The target is the rhodanese-related sulfurtransferase of [Clostridium] aminophilum.

Target sequence: MNKEIFDQYLKLIKSGNPALLLDVRSSEEYGEYHLNGSVNIPLNQLKMKMPRDYPDMRLPIFVYCQSGYRAKEGAAILKEQGYWNVNSLGGLA

Starting nanobody, numbered sequentially along its chain: QVQLQESGGGLVQAGGSLRLSCAASGSIFRLSNMTWYRQAPGKQREWVATMHQYNGKNYASSVEGRFTLSRDNAKNTVYLQMNSLKPEDTAVYYCNLQNVFDDYWGQGTQVTVSS

The predicted pose of the binder on its target:
Amino acid sequence: MNKEIFDQYLKLIKSGNPALLLDVRSSEEYGEYHLNGSVNIPLNQLKMKMPRDYPDMRLPIFVYCQSGYRAKEGAAILKEQGYWNVNSLGGLA
Amino acid sequence: QVQLQESGGGLVQAGGSLRLSCAASGSIFRLSNMTWYRQAPGKQREWVATMHQYNGKNYASSVEGRFTLSRDNAKNTVYLQMNSLKPEDTAVYYCNLQNVFDDYWGQGTQVTVSS
């Protein structure tokens, strides 16, 4: 997991600024363990649920998964949808 | 100290509805996610739904379409409206207030759905 990008997320939260810590793994993986404060939207649901649930395209988003691959894909999907500030954290592992 | 107070549990027949409440004391309410978990006897604790500080709402697939989150910022309270209840929804429901720095849990409220 990219420490410098995660520190950016922590700074936003500590200063009272909104940010989304997004876990794009399966719901089963999330239920076993996840980062505190994270929200789970599996990769295959991003296109439908993100505009519905997080319509403000200015919201900083920090994406992670298990190994890093799904986080890169997820970040690309979100950028194509118009989110301005999407950051891949990589994987938990 | 942040305290979480759950209420609204009870006994209901299948197909019925209940509304759970989770009230938070303290100033961190607006900086945190408010999450409902549930635990049935002999089962692991299960994520149910999360209200993000930015009013984002996410639901477990088992409850999506039947359960609805809402919030009252003046009362520092999140609500879980549970409709079309099934016996498998029977559990103790826990409220969790969490951000990357803080993790607080309520004591739970029993929901029992009879067939």
């Amino acid at each position: 997991m990219n420490k410098e990008i995660f520190d950016q997320y922590l700074k936003l939260i500590k200063s009272g600024n909104p940010a989304l810590l997004l876990d794009v793994r399966s719901s089963e993986e999330y239920g076993e363990y996840h980062l505190n404060g994270s929200v789970n939207i599996p990769l295959n649901q991003l296109k439908m649920k993100m505009p519905r649930d997080y319509p403000d395209m200015r919201l900083p988003i920090f994406v992670y998964c298990q190994s890093g691959y799904r986080a890169k894909e997820g970040a690309a999907i979100l950028k194509e949808q118009g989110y301005w500030n999407v950051n891949s954290l990589g994987g938990l592992a | 100290q942040v305290q979480l107070q759950e209420s609204g549990g009870g006994l209901v027949q299948a197909g019925g509805s209940l509304r759970l409440s989770c009230a938070a004391s303290g100033s961190i309410f607006r900086l945190s996610n408010m999450t409902w978990y549930r635990q049935a006897p002999g089962k692991q604790r299960e994520w149910v739904a999360t209200m993000h500080q930015y009013n984002g709402k996410n639901y477990a697939s088992s409850v999506e379409g039947r359960f609805t989150l809402s919030r009252d910022n003046a009362k520092n309270t999140v609500y879980l409206q549970m409709n079309s209840l099934k016996p498998e929804d029977t559990a103790v429901y826990y409220c969790n207030l969490q951000n990357v720095f803080d993790d607080y849990w309520g004591q739970g409220t029993q929901v029992t759905v009879s067939s």

All structures and binding effects here are computed, not measured.

## Design 1

What do K57->T and N58->S do to the binder's affinity for the target?

They leave predicted affinity about the same. In CDR2, position 57 goes from no stable contact to brushing target D53, while 58 still grazes target N40 but leaves V39. Binder S61 gains a hydrogen bond to target E28. The starting design remains the baseline.

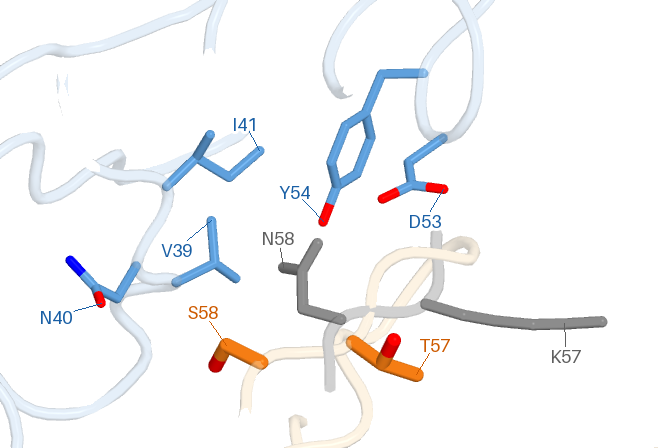
K57->T and N58->S near target V39, N40 and D53, with old side chains gray, new ones orange and target residues blue. Only one of the repeated predictions is pictured each time, with dashes for its possible hydrogen bonds; only those that persist from model to model count as bonds in the text.

## Design 2

Are H52->D and G56->D good or bad news for binding?

Bad news: predicted binding falls sharply. In CDR2, H52 rests against target V39 and Y54, and G56 skims target D53 and Y54. The variant cannot be placed reliably. Negative charges probably suit neither the hydrophobic surface nor the acidic D53. Both substitutions are dropped.

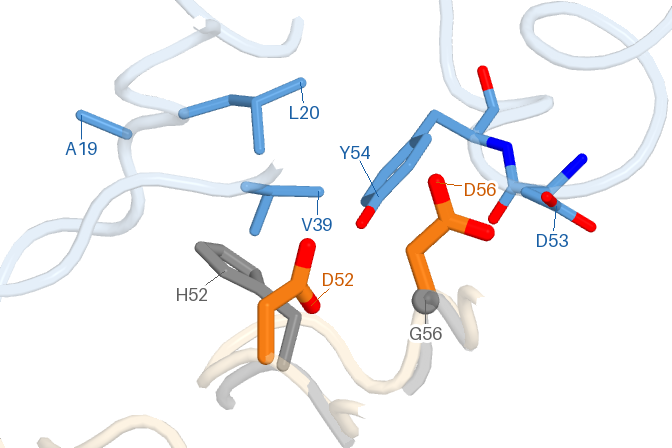
H52->D and G56->D laid onto the baseline pose, near target V39, D53 and Y54.

## Design 3

Is binding worse or better with N58->P and F101->V?

Far worse, by prediction, with no dependable binding position. Binder N58 grazes target V39 and N40, while CDR3's F101 covers the target helix at L10, I13 and K14. Proline may distort CDR2, or valine may cover too little of the helix. The baseline stands.

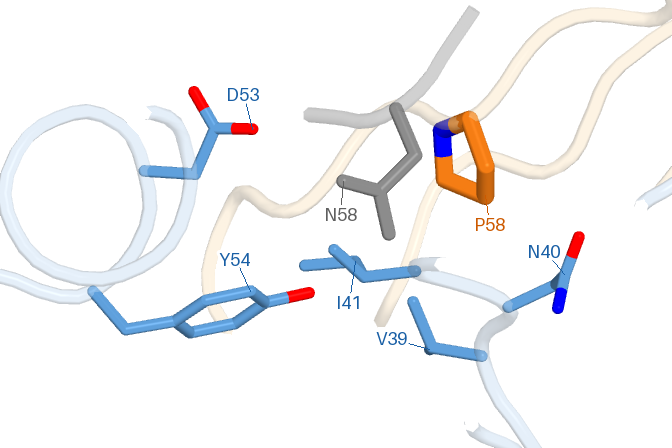
N58->P near target V39 and N40.

## Design 4

How does V100->P alter recognition of the target?

Predicted recognition is essentially unchanged. Proline, compact and nonpolar like valine, meets the same target residues Y9, L10 and I13 from CDR3, and binder N58 settles against target N40. The baseline keeps valine.

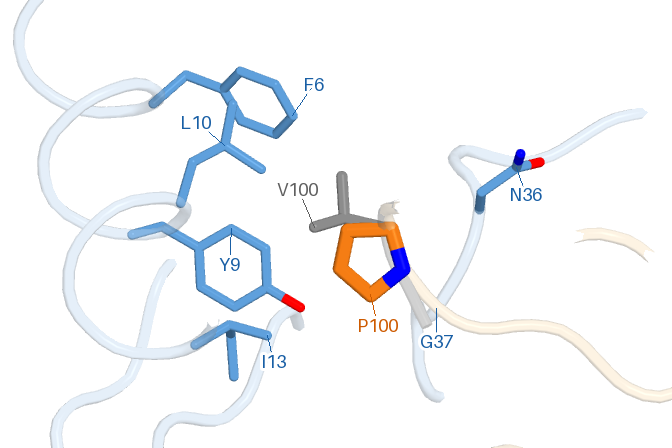
V100->P beside target Y9, L10 and I13.

## Design 5

What do Q53->Y and Y54->F do to affinity?

They raise predicted affinity greatly. In CDR2, Q53 only brushes target A19, whereas Y53 hydrogen-bonds to its backbone and lies against target P18. Binder position 54 extends its reach from target P18 to A19, L20, Y54 and L59 as well, plausibly because a ring without a hydroxyl is easier to bury.

The binder shifts: its F29 and L31 meet target I13, and its R30 bonds to the target G16 backbone. Binder Q98 loses its hydrogen bond to target N36, and V100 leaves target Y9. Neither substitution can be credited alone, and both enter the baseline.

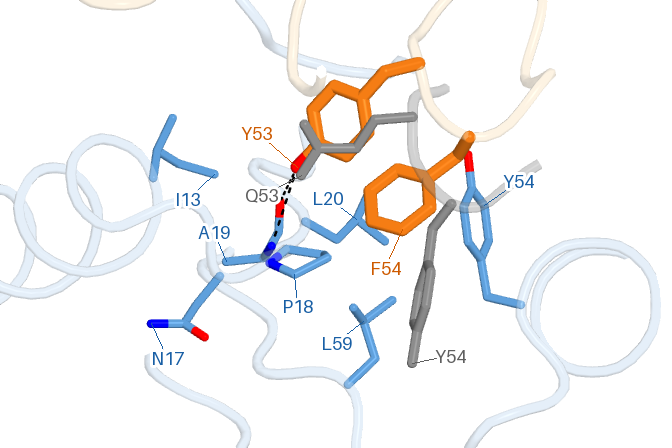
Q53->Y and Y54->F with target P18, A19, L20, Y54 and L59.

## Design 6

Are L31->K and Q98->F good or bad news for binding?

Bad news: modelled binding suffers badly, and the binder's placement becomes uncertain. CDR1's L31 lies on target I13, G16 and P18, and CDR3's Q98 on target N36. A charge on the nonpolar patch or a bulky ring beside N36 could be responsible. Neither is kept.

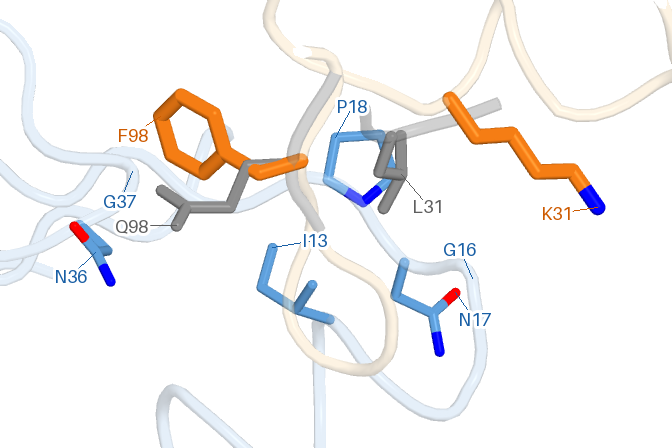
L31->K and Q98->F laid onto the baseline pose, near target I13, P18 and N36.

## Design 7

Is binding worse or better with Q98->I alone?

It is predicted to be much worse. Isoleucine sits against target N36 just as glutamine does, so the contacts do not explain the loss. The baseline keeps Q98.

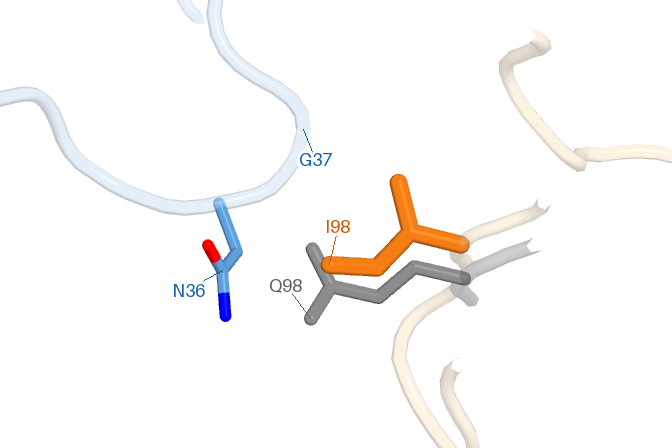
Q98->I beside target N36 and G37.

## Design 8

How do F29->L and Y53->K alter recognition?

Computed recognition worsens greatly. Binder position 29 loses target I13, and K53 only skims target Y9, A19 and G37, giving up tyrosine's P18 contact and backbone hydrogen bond. The binder shifts, gaining contacts with target S27, S38 and N40 while CDR1 releases I13 and G16. The aromatic rings may help hold the baseline pose, and both stay.

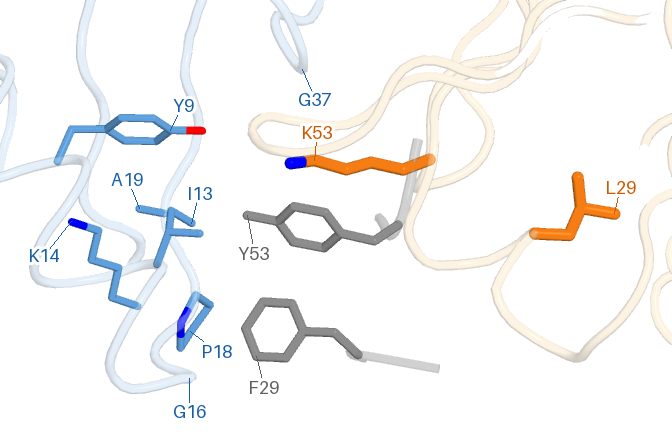
F29->L and Y53->K with target I13, P18 and A19.

## Design 9

What do Q98->W and V100->P do to affinity?

They lower predicted affinity steeply. In CDR3, W98 adds target G37 to N36, and P100 adds target L10 to I13 and K14, but binder R30 loses its bond to the target G16 backbone. Proline's neutrality in design 4 casts suspicion on tryptophan's bulk, though that baseline differs. Both are discarded.

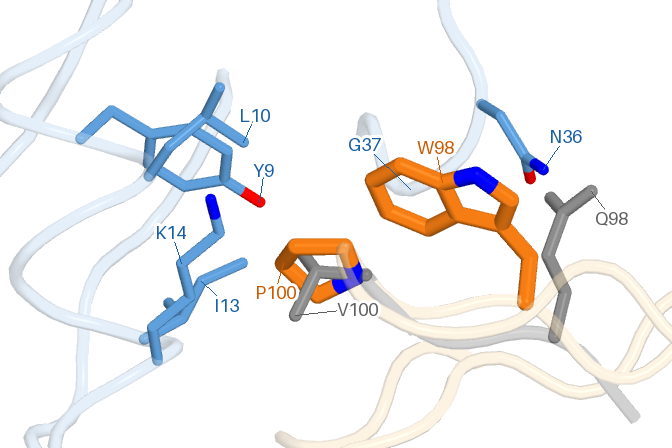
Q98->W and V100->P with target L10, I13, K14, N36 and G37.

## Design 10

Are F29->Y and N58->F good or bad news for binding?

Bad news: expected binding drops heavily, and no trustworthy pose emerges. Binder F29 contacts target I13, while N58 lies against target Y30 and N40 and hydrogen-bonds to the N40 backbone. A phenylalanine side chain cannot make that bond and may crowd the site, though the hydroxyl at 29 could also matter. The baseline holds.

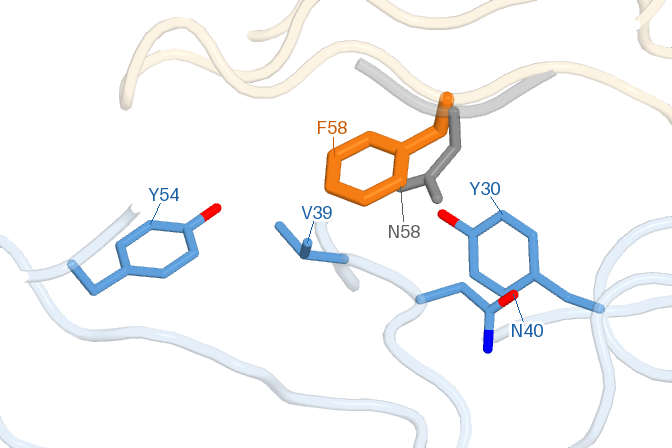
N58->F laid onto the baseline pose, near target Y30 and N40.

## Design 11

Is binding worse or better with F54->L and Q98->I?

Better, by prediction. Binder L54 keeps target Y54 and L59 but gives up P18, A19 and L20, while I98 stays on target N36. Binder H52 gains target L20 and Y54, and N33 bonds to the target G37 backbone, although N58 loses its backbone bond to target N40.

Since Q98->I alone does poorly on this baseline, leucine appears to make the difference, perhaps by leaving room for H52. Both join the baseline.

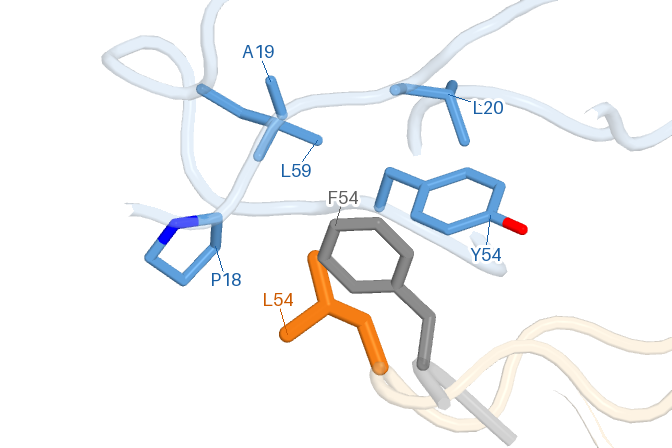
F54->L with target P18, A19, L20, Y54 and L59.

## Design 12

How do R30->V and L54->K alter recognition?

Modelled recognition deteriorates severely, leaving no reliable pose. Valine's side chain cannot replace binder R30's hydrogen bond to the target G16 backbone, and lysine brings charge to where leucine meets target Y54 and L59. Either could explain the loss, and neither is retained.

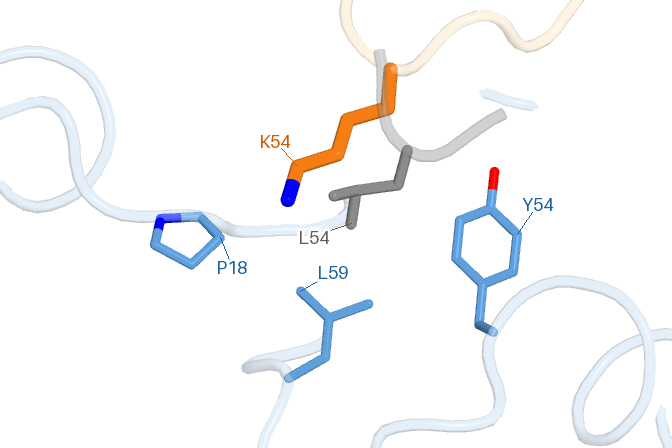
L54->K near target P18, Y54 and L59.

## Design 13

What do N58->P and Y59->T do to affinity?

They lower computed affinity by a wide margin. Binder position 58 trades target N40 for Y30, and 59 loses a faint contact with target S27. Binder H52 leaves target L20 and Y54 and replaces N33 in bonding to target G37. Despite gains on target L20 and K14, this rearrangement, possibly driven by proline, seems costly. The baseline stays.

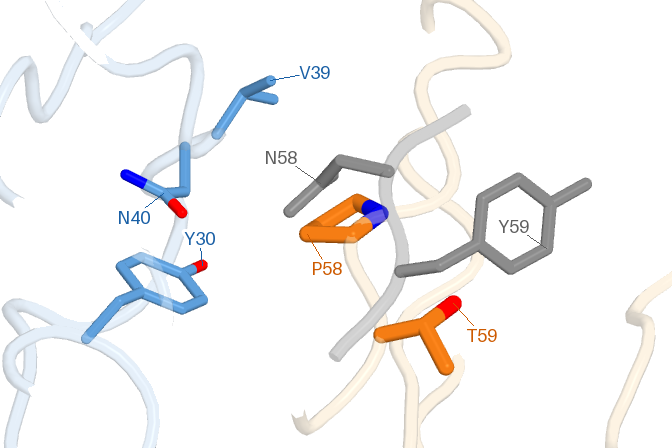
N58->P and Y59->T near target Y30, V39 and N40.

## Design 14

Is F101->L good or bad news for binding?

It is neutral news: predicted binding hardly moves. Leucine keeps target K14 but loses L10 and I13, while binder L54 picks up target P18. The ring at 101 thus seems dispensable, though the baseline retains it.

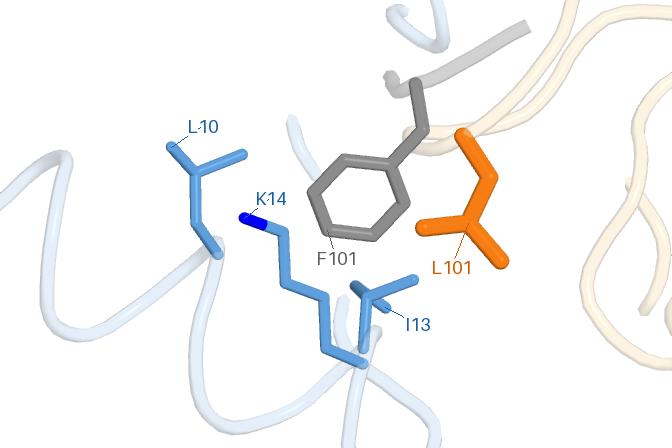
F101->L beside target L10, I13 and K14.

## Design 15

Is binding worse or better with F29->H and L31->F?

Neither; the prediction is about the same. Binder H29 loses target I13 and F101 leaves target L10, but F31 covers target I13, G16, N17 and P18 as leucine does. Keeping that patch covered may be enough. The baseline is unchanged.

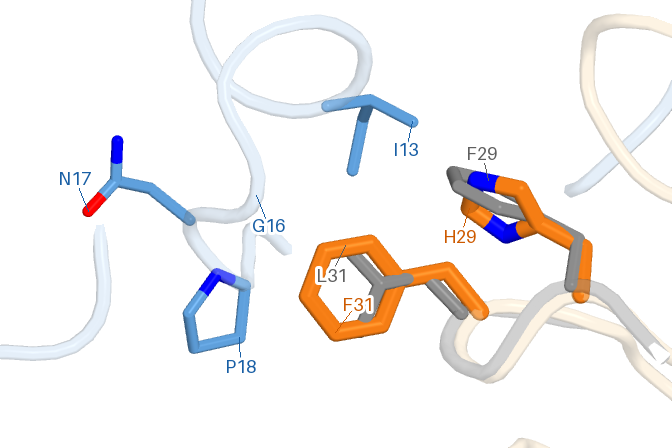
F29->H and L31->F with target I13, G16, N17 and P18.

## Design 16

How do F29->T and L31->Y alter recognition?

Predicted recognition worsens. Binder Y31 keeps target G16, N17 and P18 and bonds to the G16 backbone, but R30 loses its own bond there, and W47 leaves target H34. Unlike in design 15, neither 29 nor 31 holds target I13, which may explain the difference. Both substitutions are dropped.

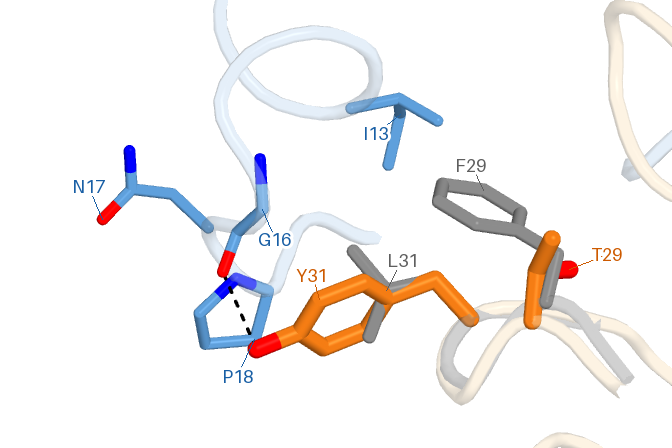
F29->T and L31->Y with target I13, G16, N17 and P18.

## Design 17

What does K57->T alone do to affinity?

It raises predicted affinity. Lysine and threonine both merely brush target D53, so the contacts offer no explanation. The neutral result in design 1 involves both N58->S and a different baseline. Here T57 is carried forward.

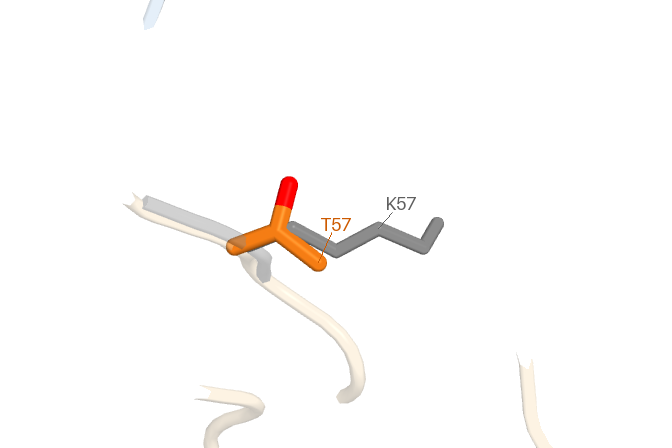
K57->T, with no target residue close enough to be drawn.

## Design 18

Is N33->K good or bad news for binding?

Bad news: predicted binding is far weaker, with no credible placement. CDR1's N33 hydrogen-bonds to the target G37 backbone, and the longer, charged lysine probably cannot fit that close approach. The baseline keeps asparagine.

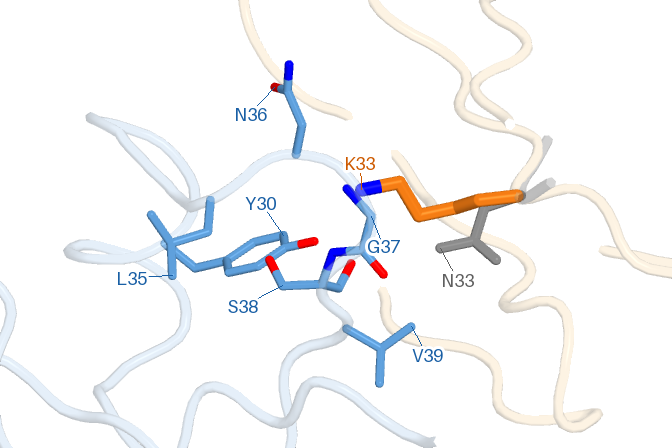
N33->K laid onto the baseline pose, near target N36, G37 and S38.

## What the target wants

The best overall is design 17, carrying Q53->Y, Y54->L, K57->T and Q98->I. It is predicted to bind far better than the start, with a confidently modelled interface.

Final sequence: QVQLQESGGGLVQAGGSLRLSCAASGSIFRLSNMTWYRQAPGKQREWVATMHYLNGTNYASSVEGRFTLSRDNAKNTVYLQMNSLKPEDTAVYYCNLINVFDDYWGQGTQVTVSS

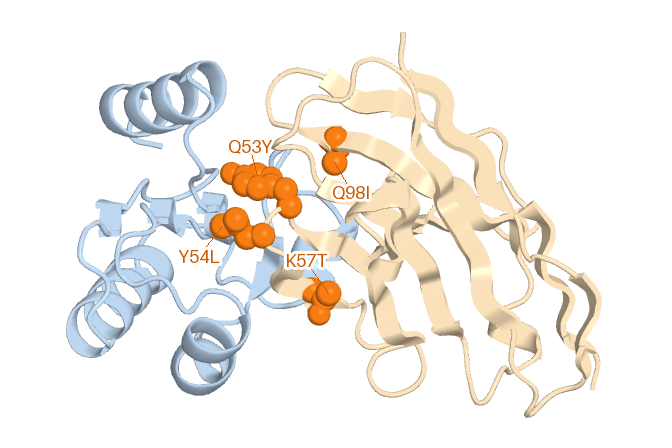
The whole final complex, with the target pale blue, the binder pale orange and side chains that differ from the start as orange spheres.

The predictions favor uncharged, largely hydrophobic CDR2 side chains against target P18, L20, V39, Y54 and L59: histidine at 52, tyrosine at 53, which also bonds to the target A19 backbone, and leucine at 54. They favor small amides at binder 33 and 58, facing target G37 and N40, and threonine at 57. Isoleucine at 98 is favored only alongside L54.

Binder F29, L31, V100 and F101 give nonpolar cover around target I13, with some latitude at each. From the framework, W47 lies on target Y30, G31 and H34, S61 hydrogen-bonds to target E28, and E64 forms a salt bridge with target K49, though these positions go untested.

The predictions disfavor lysine at binder 33. With less certainty, because the substitutions come in pairs, they also disfavor new charges at 31, 52, 53, 54 or 56, proline or phenylalanine at 58, and large aromatics at 98.